User: The target is the ABM domain-containing protein from an Acidimicrobiaceae bacterium. The site poses a mixed problem: a greasy patch of isoleucine, leucine, methionine and valine lies beside a polar rim with several positive charges and one aspartate. A binder has to bury oil in one place and satisfy charge right next to it. A 92-residue helical minibinder is the starting reference.

Target: MIVLAGNITFDPERSDDMLAAVATVVEATRAEEGCLEYVIAADPLIAGQLNLFERWESDEHLGAHQKADHSRIFQRALGDCGMSGVSIERYDGASVTKLL

Starting binder: MSEERERELVEEFRRFYKELTDLAGEGPDVEEEEREVFKKMVEVGREIRKVMKDKEAVARKLSILVFLYENIFIPYGDEEARELLEELLRER

Predicted complex (target, then binder):
């Protein structure tokens, strides 16, 4: 199981276009095999920041996601919306305990 | 001059980002073109690191190269792209 977490920054004047692209990629990604969790959300305090949280069953599933058309379309949308920086970490082998 | 140079480099970096993501949308037959654009983008990133004073902003911008590598090149096992990126990161 793989967890990805971090943030992406973009041109805050492009927020409407960026969030439309986010909604599209999130919908398509959540339908993928091996997608356990997929969240991209605007930071409630930092204009022009997207926060990310993803869980994938395996490297193979994550790899298939990275090759998907909706992933490439989203990467183009990031460029169009002035992506200025990214910080993403990968966690492998994490144990999961459901608290609620 | 330094601010104008920074601005030019940032715009060139964004232009190569768009070129690379446009190629990635064309399918698997353009892997060599993708690599050539990535190589140019790495060179611009190297220049950004030399010129820009805000080192946190530099680190976040260079992380875009890691992001592109992982999403475009790692699925195809592109060792040359990996070596280009690793060389850049070691040069710090």
């Amino acid at each position: 199981m793989i967890v990805l977490a971090g943030n992406i920054t973009f041109d805050p004047e492009r927020s409407d276009d960026m969030l439309a692209a986010v909604a599209t990629v999130v919908e398509a990604t959540r339908a993928e095999e091996g997608c356990l969790e997929y969240v991209i959300a605007a930071d409630p305090l930092i204009a022009g920041q997207l926060n990310l949280f993803e869980r994938w069953e395996s490297d193979e599933h994550l790899g298939a996601h990275q090759k998907a058309d909706h992933s490439r379309i989203f990467q183009r949308a990031l460029g169009d919306c002035g992506m200025s920086g990214v910080s993403i970490e990968r966690y492998d082998g994490a144990s999961v305990t459901k608290l609620l | 001059m330094s601010e104008e140079r920074e601005r030019e480099l940032v715009e060139e970096f964004r232009r190569f980002y768009k070129e690379l993501t446009d190629l990635a949308g064309e399918g698997p037959d353009v892997e060599e073109e993708e690599r050539e654009v990535f190589k140019k983008m790495v060179e611009v990133g190297r220049e950004i690191r030399k010129v820009m004073k805000d080192k946190e902003a530099v680190a976040r911008k260079l992380s875009i190269l890691v992001f592109l590598y992982e999403n475009i090149f790692i699925p195809y096992g592109d060792e040359e792209a990996r070596e280009l990126l690793e060389e850049l990161l070691r040069e710090r």

Expert: One caution first: the structures and the binding outcomes here are all computed, not measured, and any of them may be mistaken.

User: Trial 1 is F67K. F67 is on the binder's helix 3, against the target's Q75, L78, M83, V86 and I88. How would you characterise the impact of F67K on the bound state?

Expert: The bound state is predicted to be strongly destabilised, so the reference keeps F67. The model finds no reliable docked arrangement, leaving no new contacts to read. The likely reason is that lysine puts a charge where the target offers mostly greasy side chains.

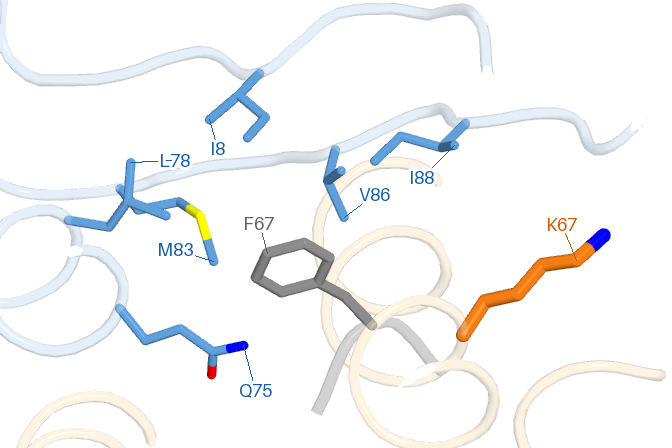
F67K laid onto the earlier pose, with the old phenylalanine in gray, the new lysine in orange and the target's I8, Q75, L78, M83, V86 and I88 in blue. Each close-up shows one of several predicted models, with close polar atoms joined by dashes; the text follows the consensus of the predictions, so the two can differ.

User: Trial 2 is A24R, on helix 1. A24 sits against the target's R72 and hydrogen-bonds to it through its own backbone. Tighter or looser binding after A24R?

Expert: Neither, really, by prediction; the reference stays. R24 hydrogen-bonds to the target's Q75 and to the backbone of Q66, but it brings a positive charge close to R72. Elsewhere, the binder's Y17 loses a hydrogen bond to the backbone of Q75, and T21 loses its contact with R76. Gains and losses probably offset each other.

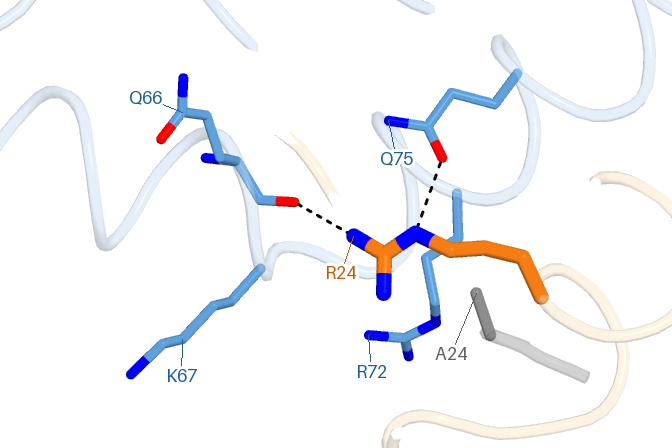
A24R beside the target's Q66, K67, R72 and Q75.

User: Trial 3 is R14K, also on helix 1, where R14 only grazes the target's G82. Assess whether R14K damages binding to the target.

Expert: It doesn't; binding is predicted to hold steady, and the reference is unchanged. K14 makes no lasting contact with the target. The change keeps the positive charge at a spot that contributes little, which probably explains the flat result.

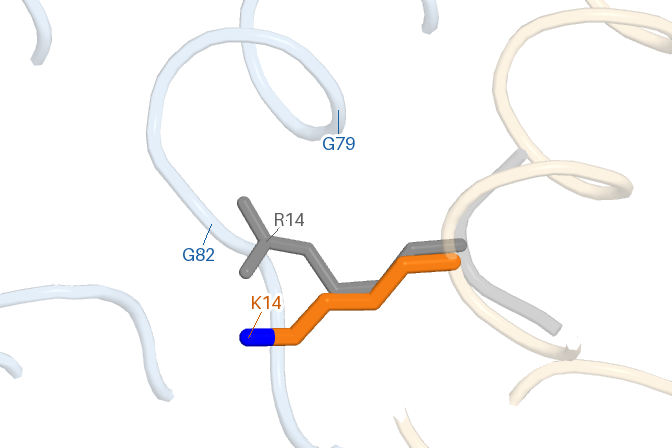
R14K near the target's G79 and G82.

User: Trial 4 is Y17W. On helix 1, Y17 lies against the target's G79 and M83 and hydrogen-bonds to the backbone of Q75. How would you characterise the impact of Y17W on the bound state?

Expert: It is predicted to be destabilised by a large margin, and the reference keeps Y17. No trustworthy pose emerges, so the contacts can't say why. Tryptophan is bulkier than tyrosine, and a lack of room is a reasonable inference.

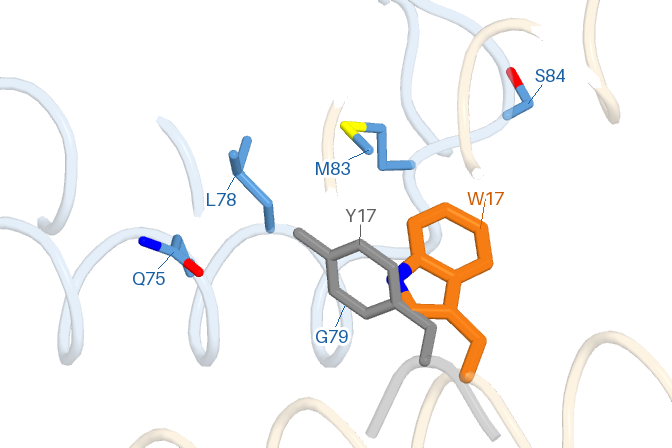
Y17W beside the target's Q75, L78, G79, M83 and S84.

User: Trial 5 is F67N, at the helix 3 position that faces the target's L78, M83, V86 and I88, with Q75 alongside. Tighter or looser binding after F67N?

Expert: Much looser, according to the prediction, so F67 stays in the reference. The model again gives no dependable pose. Asparagine is uncharged but still polar and smaller than phenylalanine, so it probably can't replace the lost greasy contact.

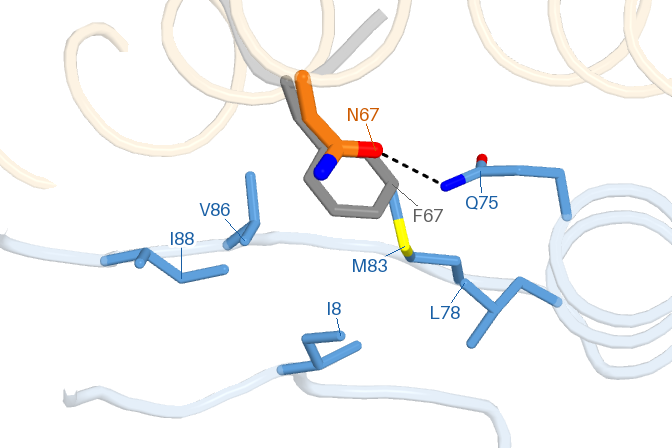
F67N with the target's I8, Q75, L78, M83, V86 and I88.

User: Trial 6 is S63K. S63 is on helix 3 and touches the target's V86. Assess whether S63K damages binding to the target.

Expert: It doesn't; binding is predicted to improve, and S63K joins the reference. K63 itself only skims the target's V86 and S87. Around it, the binder's K18 and T21 gain contact with G79, and P75 gains Q66. Against that, T21 loses R76, and Y17 and R60 lose hydrogen bonds to the backbone of Q75 and to N7. These mixed shifts don't clearly explain the gain.

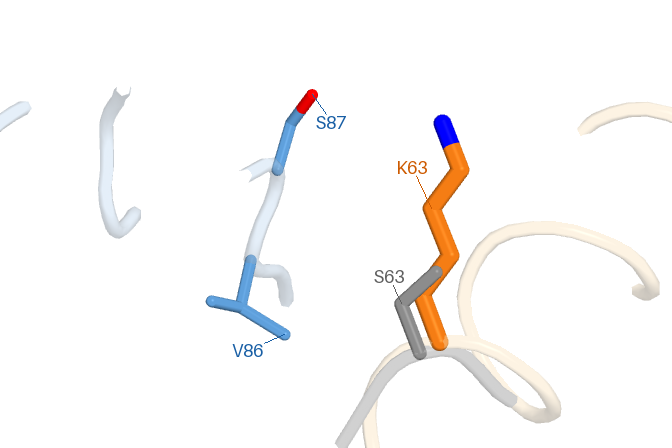
S63K beside the target's V86 and S87.

User: Trial 7 is D22A. D22, on helix 1, sits near the target's D80, so two negative charges are close together. How would you characterise the impact of D22A on the bound state?

Expert: The prediction is a heavily destabilised bound state, and D22 stays in the reference. Removing a like-charge clash might be expected to help, but the model reaches no credible pose. The listed contacts don't explain why the aspartate matters.

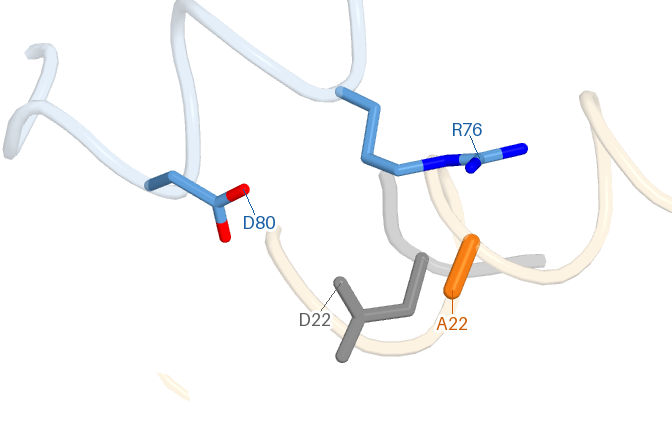
D22A near the target's R76 and D80.

User: Trial 8 is R92Q, at the binder's loose C-terminal end, where R92 has no lasting contact with the target. Tighter or looser binding after R92Q?

Expert: Neither; predicted binding is about the same, and the reference stands. Q92 makes no lasting contact either. The change removes a charge, but probably too far from the target to matter.

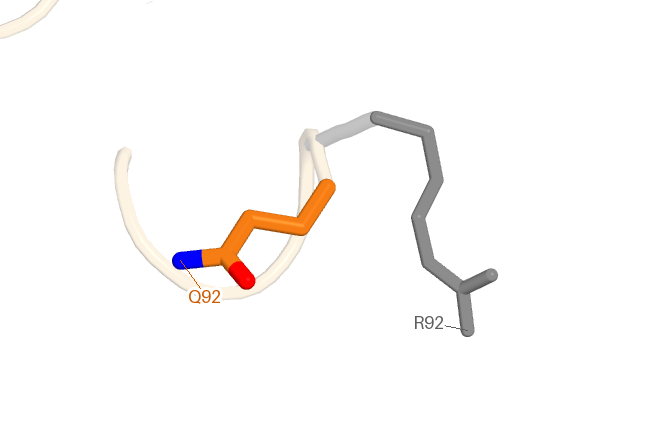
R92Q, with no target residue close enough to be drawn.

User: Trial 9 is Y17F. In the current reference, Y17 rests on the target's L78, G79 and M83, without its earlier hydrogen bond. Assess whether Y17F damages binding to the target.

Expert: It doesn't; binding is predicted to be stable, and the reference keeps Y17. F17 still rests on G79 and M83, though not on L78. The tyrosine's hydroxyl seems to add little here, since the ring without it does about as well.

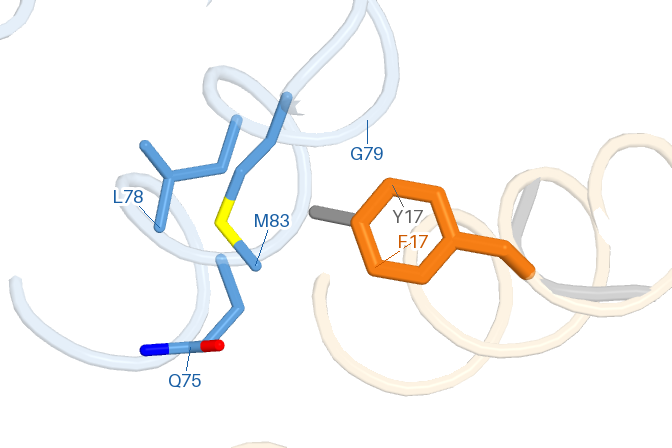
Y17F beside the target's Q75, L78, G79 and M83.

User: Trial 10 is Y76G. Y76 is near the end of helix 3, where it lies against the target's K67 and hydrogen-bonds to R72. How would you characterise the impact of Y76G on the bound state?

Expert: Severely destabilised, the prediction says; the reference keeps Y76. No convincing pose is found. Glycine has no side chain, so it can supply neither the ring against K67 nor the hydrogen bond to R72, and that loss is the likely cause.

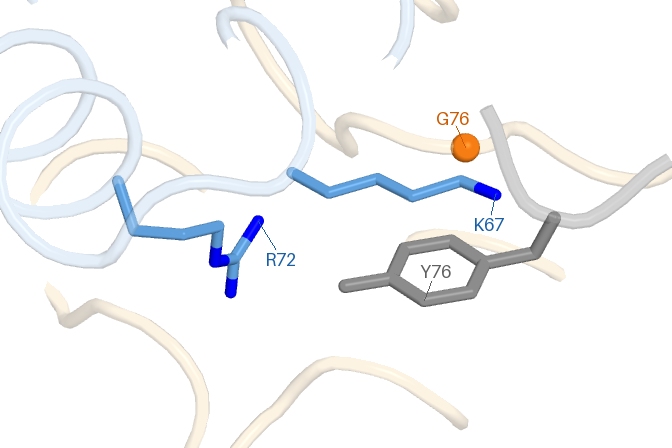
Y76G beside the target's K67 and R72.

User: Trial 11 is R49I. R49 is on helix 2 and has no lasting contact with the target. Tighter or looser binding after R49I?

Expert: Tighter, by prediction, and R49I is carried forward in the reference. I49 doesn't settle against the target either, so the contacts offer no reason. An effect within the binder itself is possible, but nothing here shows it.

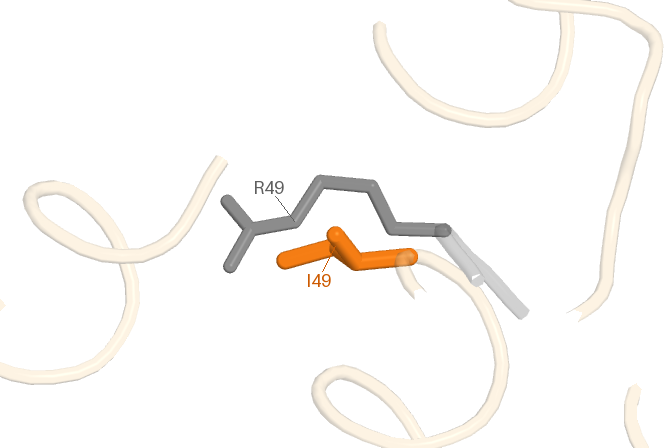
R49I, with no target residue close enough to be drawn.

User: Trial 12 is Y76F. In the updated reference, Y76 still lies against the target's K67, though the hydrogen bond to R72 is no longer listed. Assess whether Y76F damages binding to the target.

Expert: It does; binding is predicted to suffer badly, and Y76 stays. F76 keeps the contact with K67, while the binder's P28 loses its contact with R72. Only the hydroxyl has been removed, so that polar group probably matters, although the contacts don't show how.

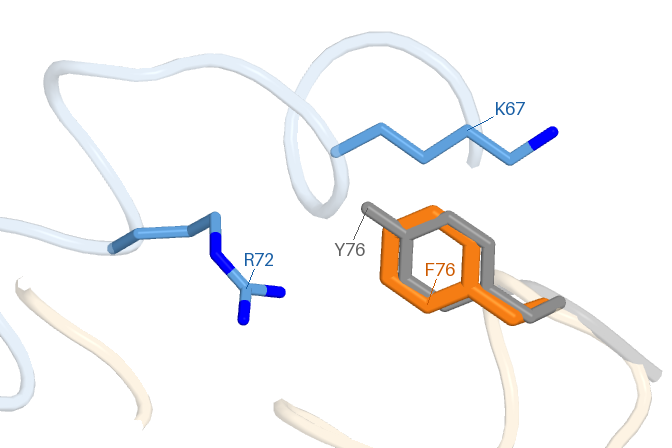
Y76F beside the target's K67 and R72.

User: Trial 13 is F67T. F67 now reaches the target's I8 as well as Q75, L78, M83, V86 and I88. How would you characterise the impact of F67T on the bound state?

Expert: It is predicted to be greatly destabilised, so F67 remains in the reference. Once more there is no pose to rely on. Threonine is small and partly polar, and probably leaves much of the greasy patch uncovered.

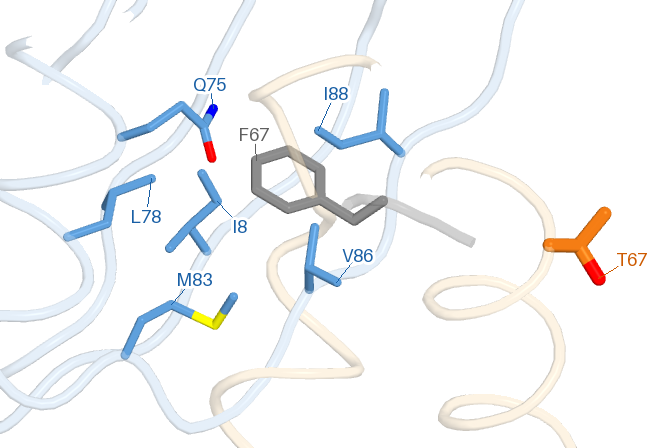
F67T laid onto the earlier pose, with the target's I8, Q75, L78, M83, V86 and I88.

User: Trial 14 is A24F. In the present reference, A24 makes only light contact with the target's R72 and Q75. Tighter or looser binding after A24F?

Expert: Far looser, on the prediction, and the reference keeps A24. Yet F24 gains contact with R72, Q75 and R76, plus a backbone hydrogen bond to R76. The binder's E26 and E34 form salt bridges with R76 and R72, and I72 touches R72. In exchange, K18 loses G79 and its packing against D80, and T21 loses Q75. The bulky, rigid ring may force that rearrangement.

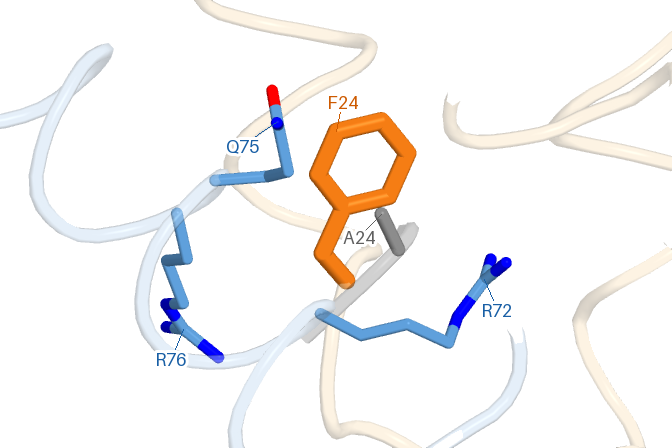
A24F beside the target's R72, Q75 and R76.

User: Trial 15 is A59R. A59 is on helix 3, with no lasting contact with the target. Assess whether A59R damages binding to the target.

Expert: It does; binding is predicted to be plainly worse, and A59 stays in the reference. R59 doesn't reach the target. Meanwhile R72 gains backbone hydrogen bonds from the binder's A24 and G27 and a salt bridge from E34. Those look favourable, so the contacts don't explain the loss.

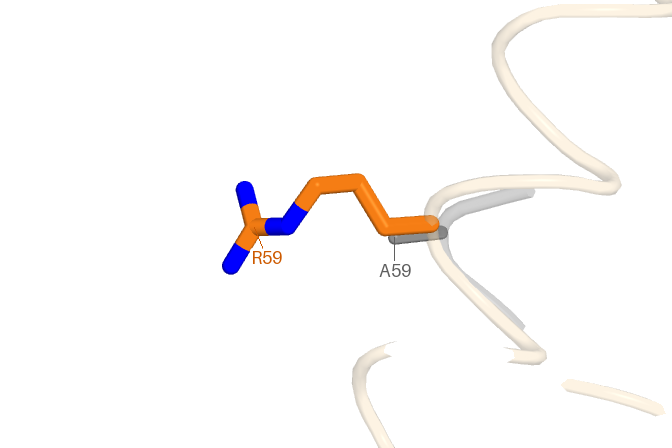
A59R, with no target residue close enough to be drawn.

User: Trial 16 is Y17M. Y17 currently rests on the target's G79 and M83. How would you characterise the impact of Y17M on the bound state?

Expert: The bound state is predicted to be stabilised, and Y17M enters the reference. M17 keeps M83 but gives up G79; the binder's K18 also loses G79, and I64 loses M83. With fewer contacts listed, the gain isn't obvious. Methionine's slimmer, flexible, nonpolar chain may simply suit the spot better than a ring.

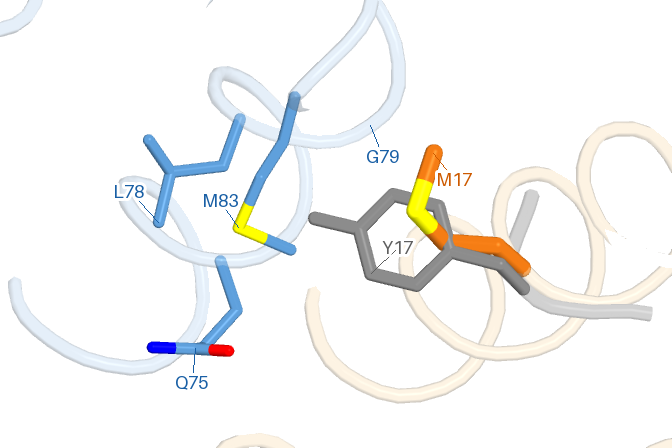
Y17M beside the target's Q75, L78, G79 and M83.

User: Trial 17 is I74K. I74, on helix 3, just grazes the target's Q66. Tighter or looser binding after I74K?

Expert: Tighter, the prediction says, and the reference takes up I74K. K74 ends up near the target's R90, another positive charge, which should be unfavourable if anything. The contacts therefore don't account for the improvement.

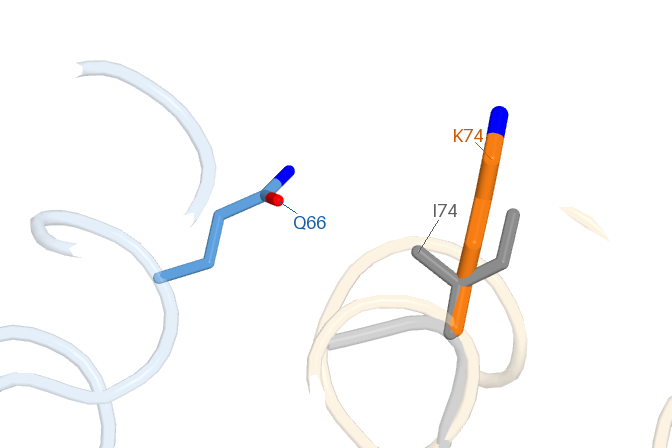
I74K near the target's Q66.

User: Which design comes out best overall?

Expert: The one carrying S63K+R49I+Y17M+I74K, which is predicted to bind far better than the start.

Final binder: MSEERERELVEEFRRFMKELTDLAGEGPDVEEEEREVFKKMVEVGREIIKVMKDKEAVARKLKILVFLYENIFKPYGDEEARELLEELLRER

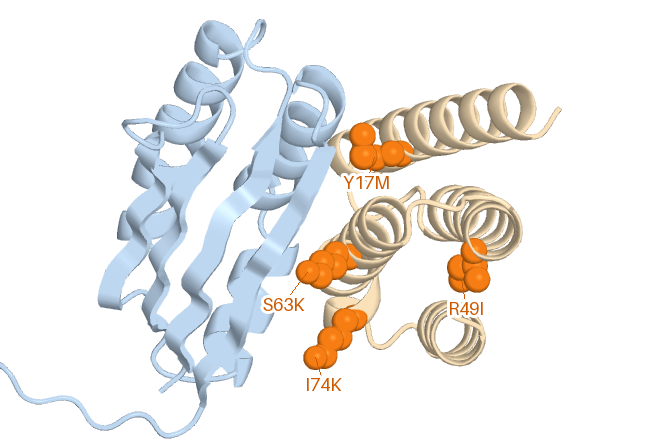
The whole final complex, with the target in pale blue, the binder in pale orange and the changed side chains as orange spheres.

User: So what does this target want from a binder?

Expert: The predictions favor a large greasy anchor at 67. Phenylalanine covers the target's I8, L78, M83, V86 and I88, and lysine, asparagine and threonine all fail there. Position 76 wants a full tyrosine beside K67 and R72, since both phenylalanine and glycine cost dearly.

At 17, against M83, a nonpolar chain of moderate size suits: methionine is favored, phenylalanine matches tyrosine, and tryptophan is to be avoided. Position 24 is best left small; arginine was tolerated in the starting design, but phenylalanine is not. D22 should stay, for reasons the contacts don't reveal.

K18, which pairs with the target's D80, and P28, N71 and P75, which rest on the rim, also support the final interface, but no trial changes them. Lysine at 63 and 74 and isoleucine at 49 are favored without a clear contact-based reason, and arginine at 59 is best avoided. Positions 14 and 92 seem indifferent to the changes tried. In short, keep the greasy center greasy, keep tyrosine at the charged rim, and don't judge a change by its number of contacts alone.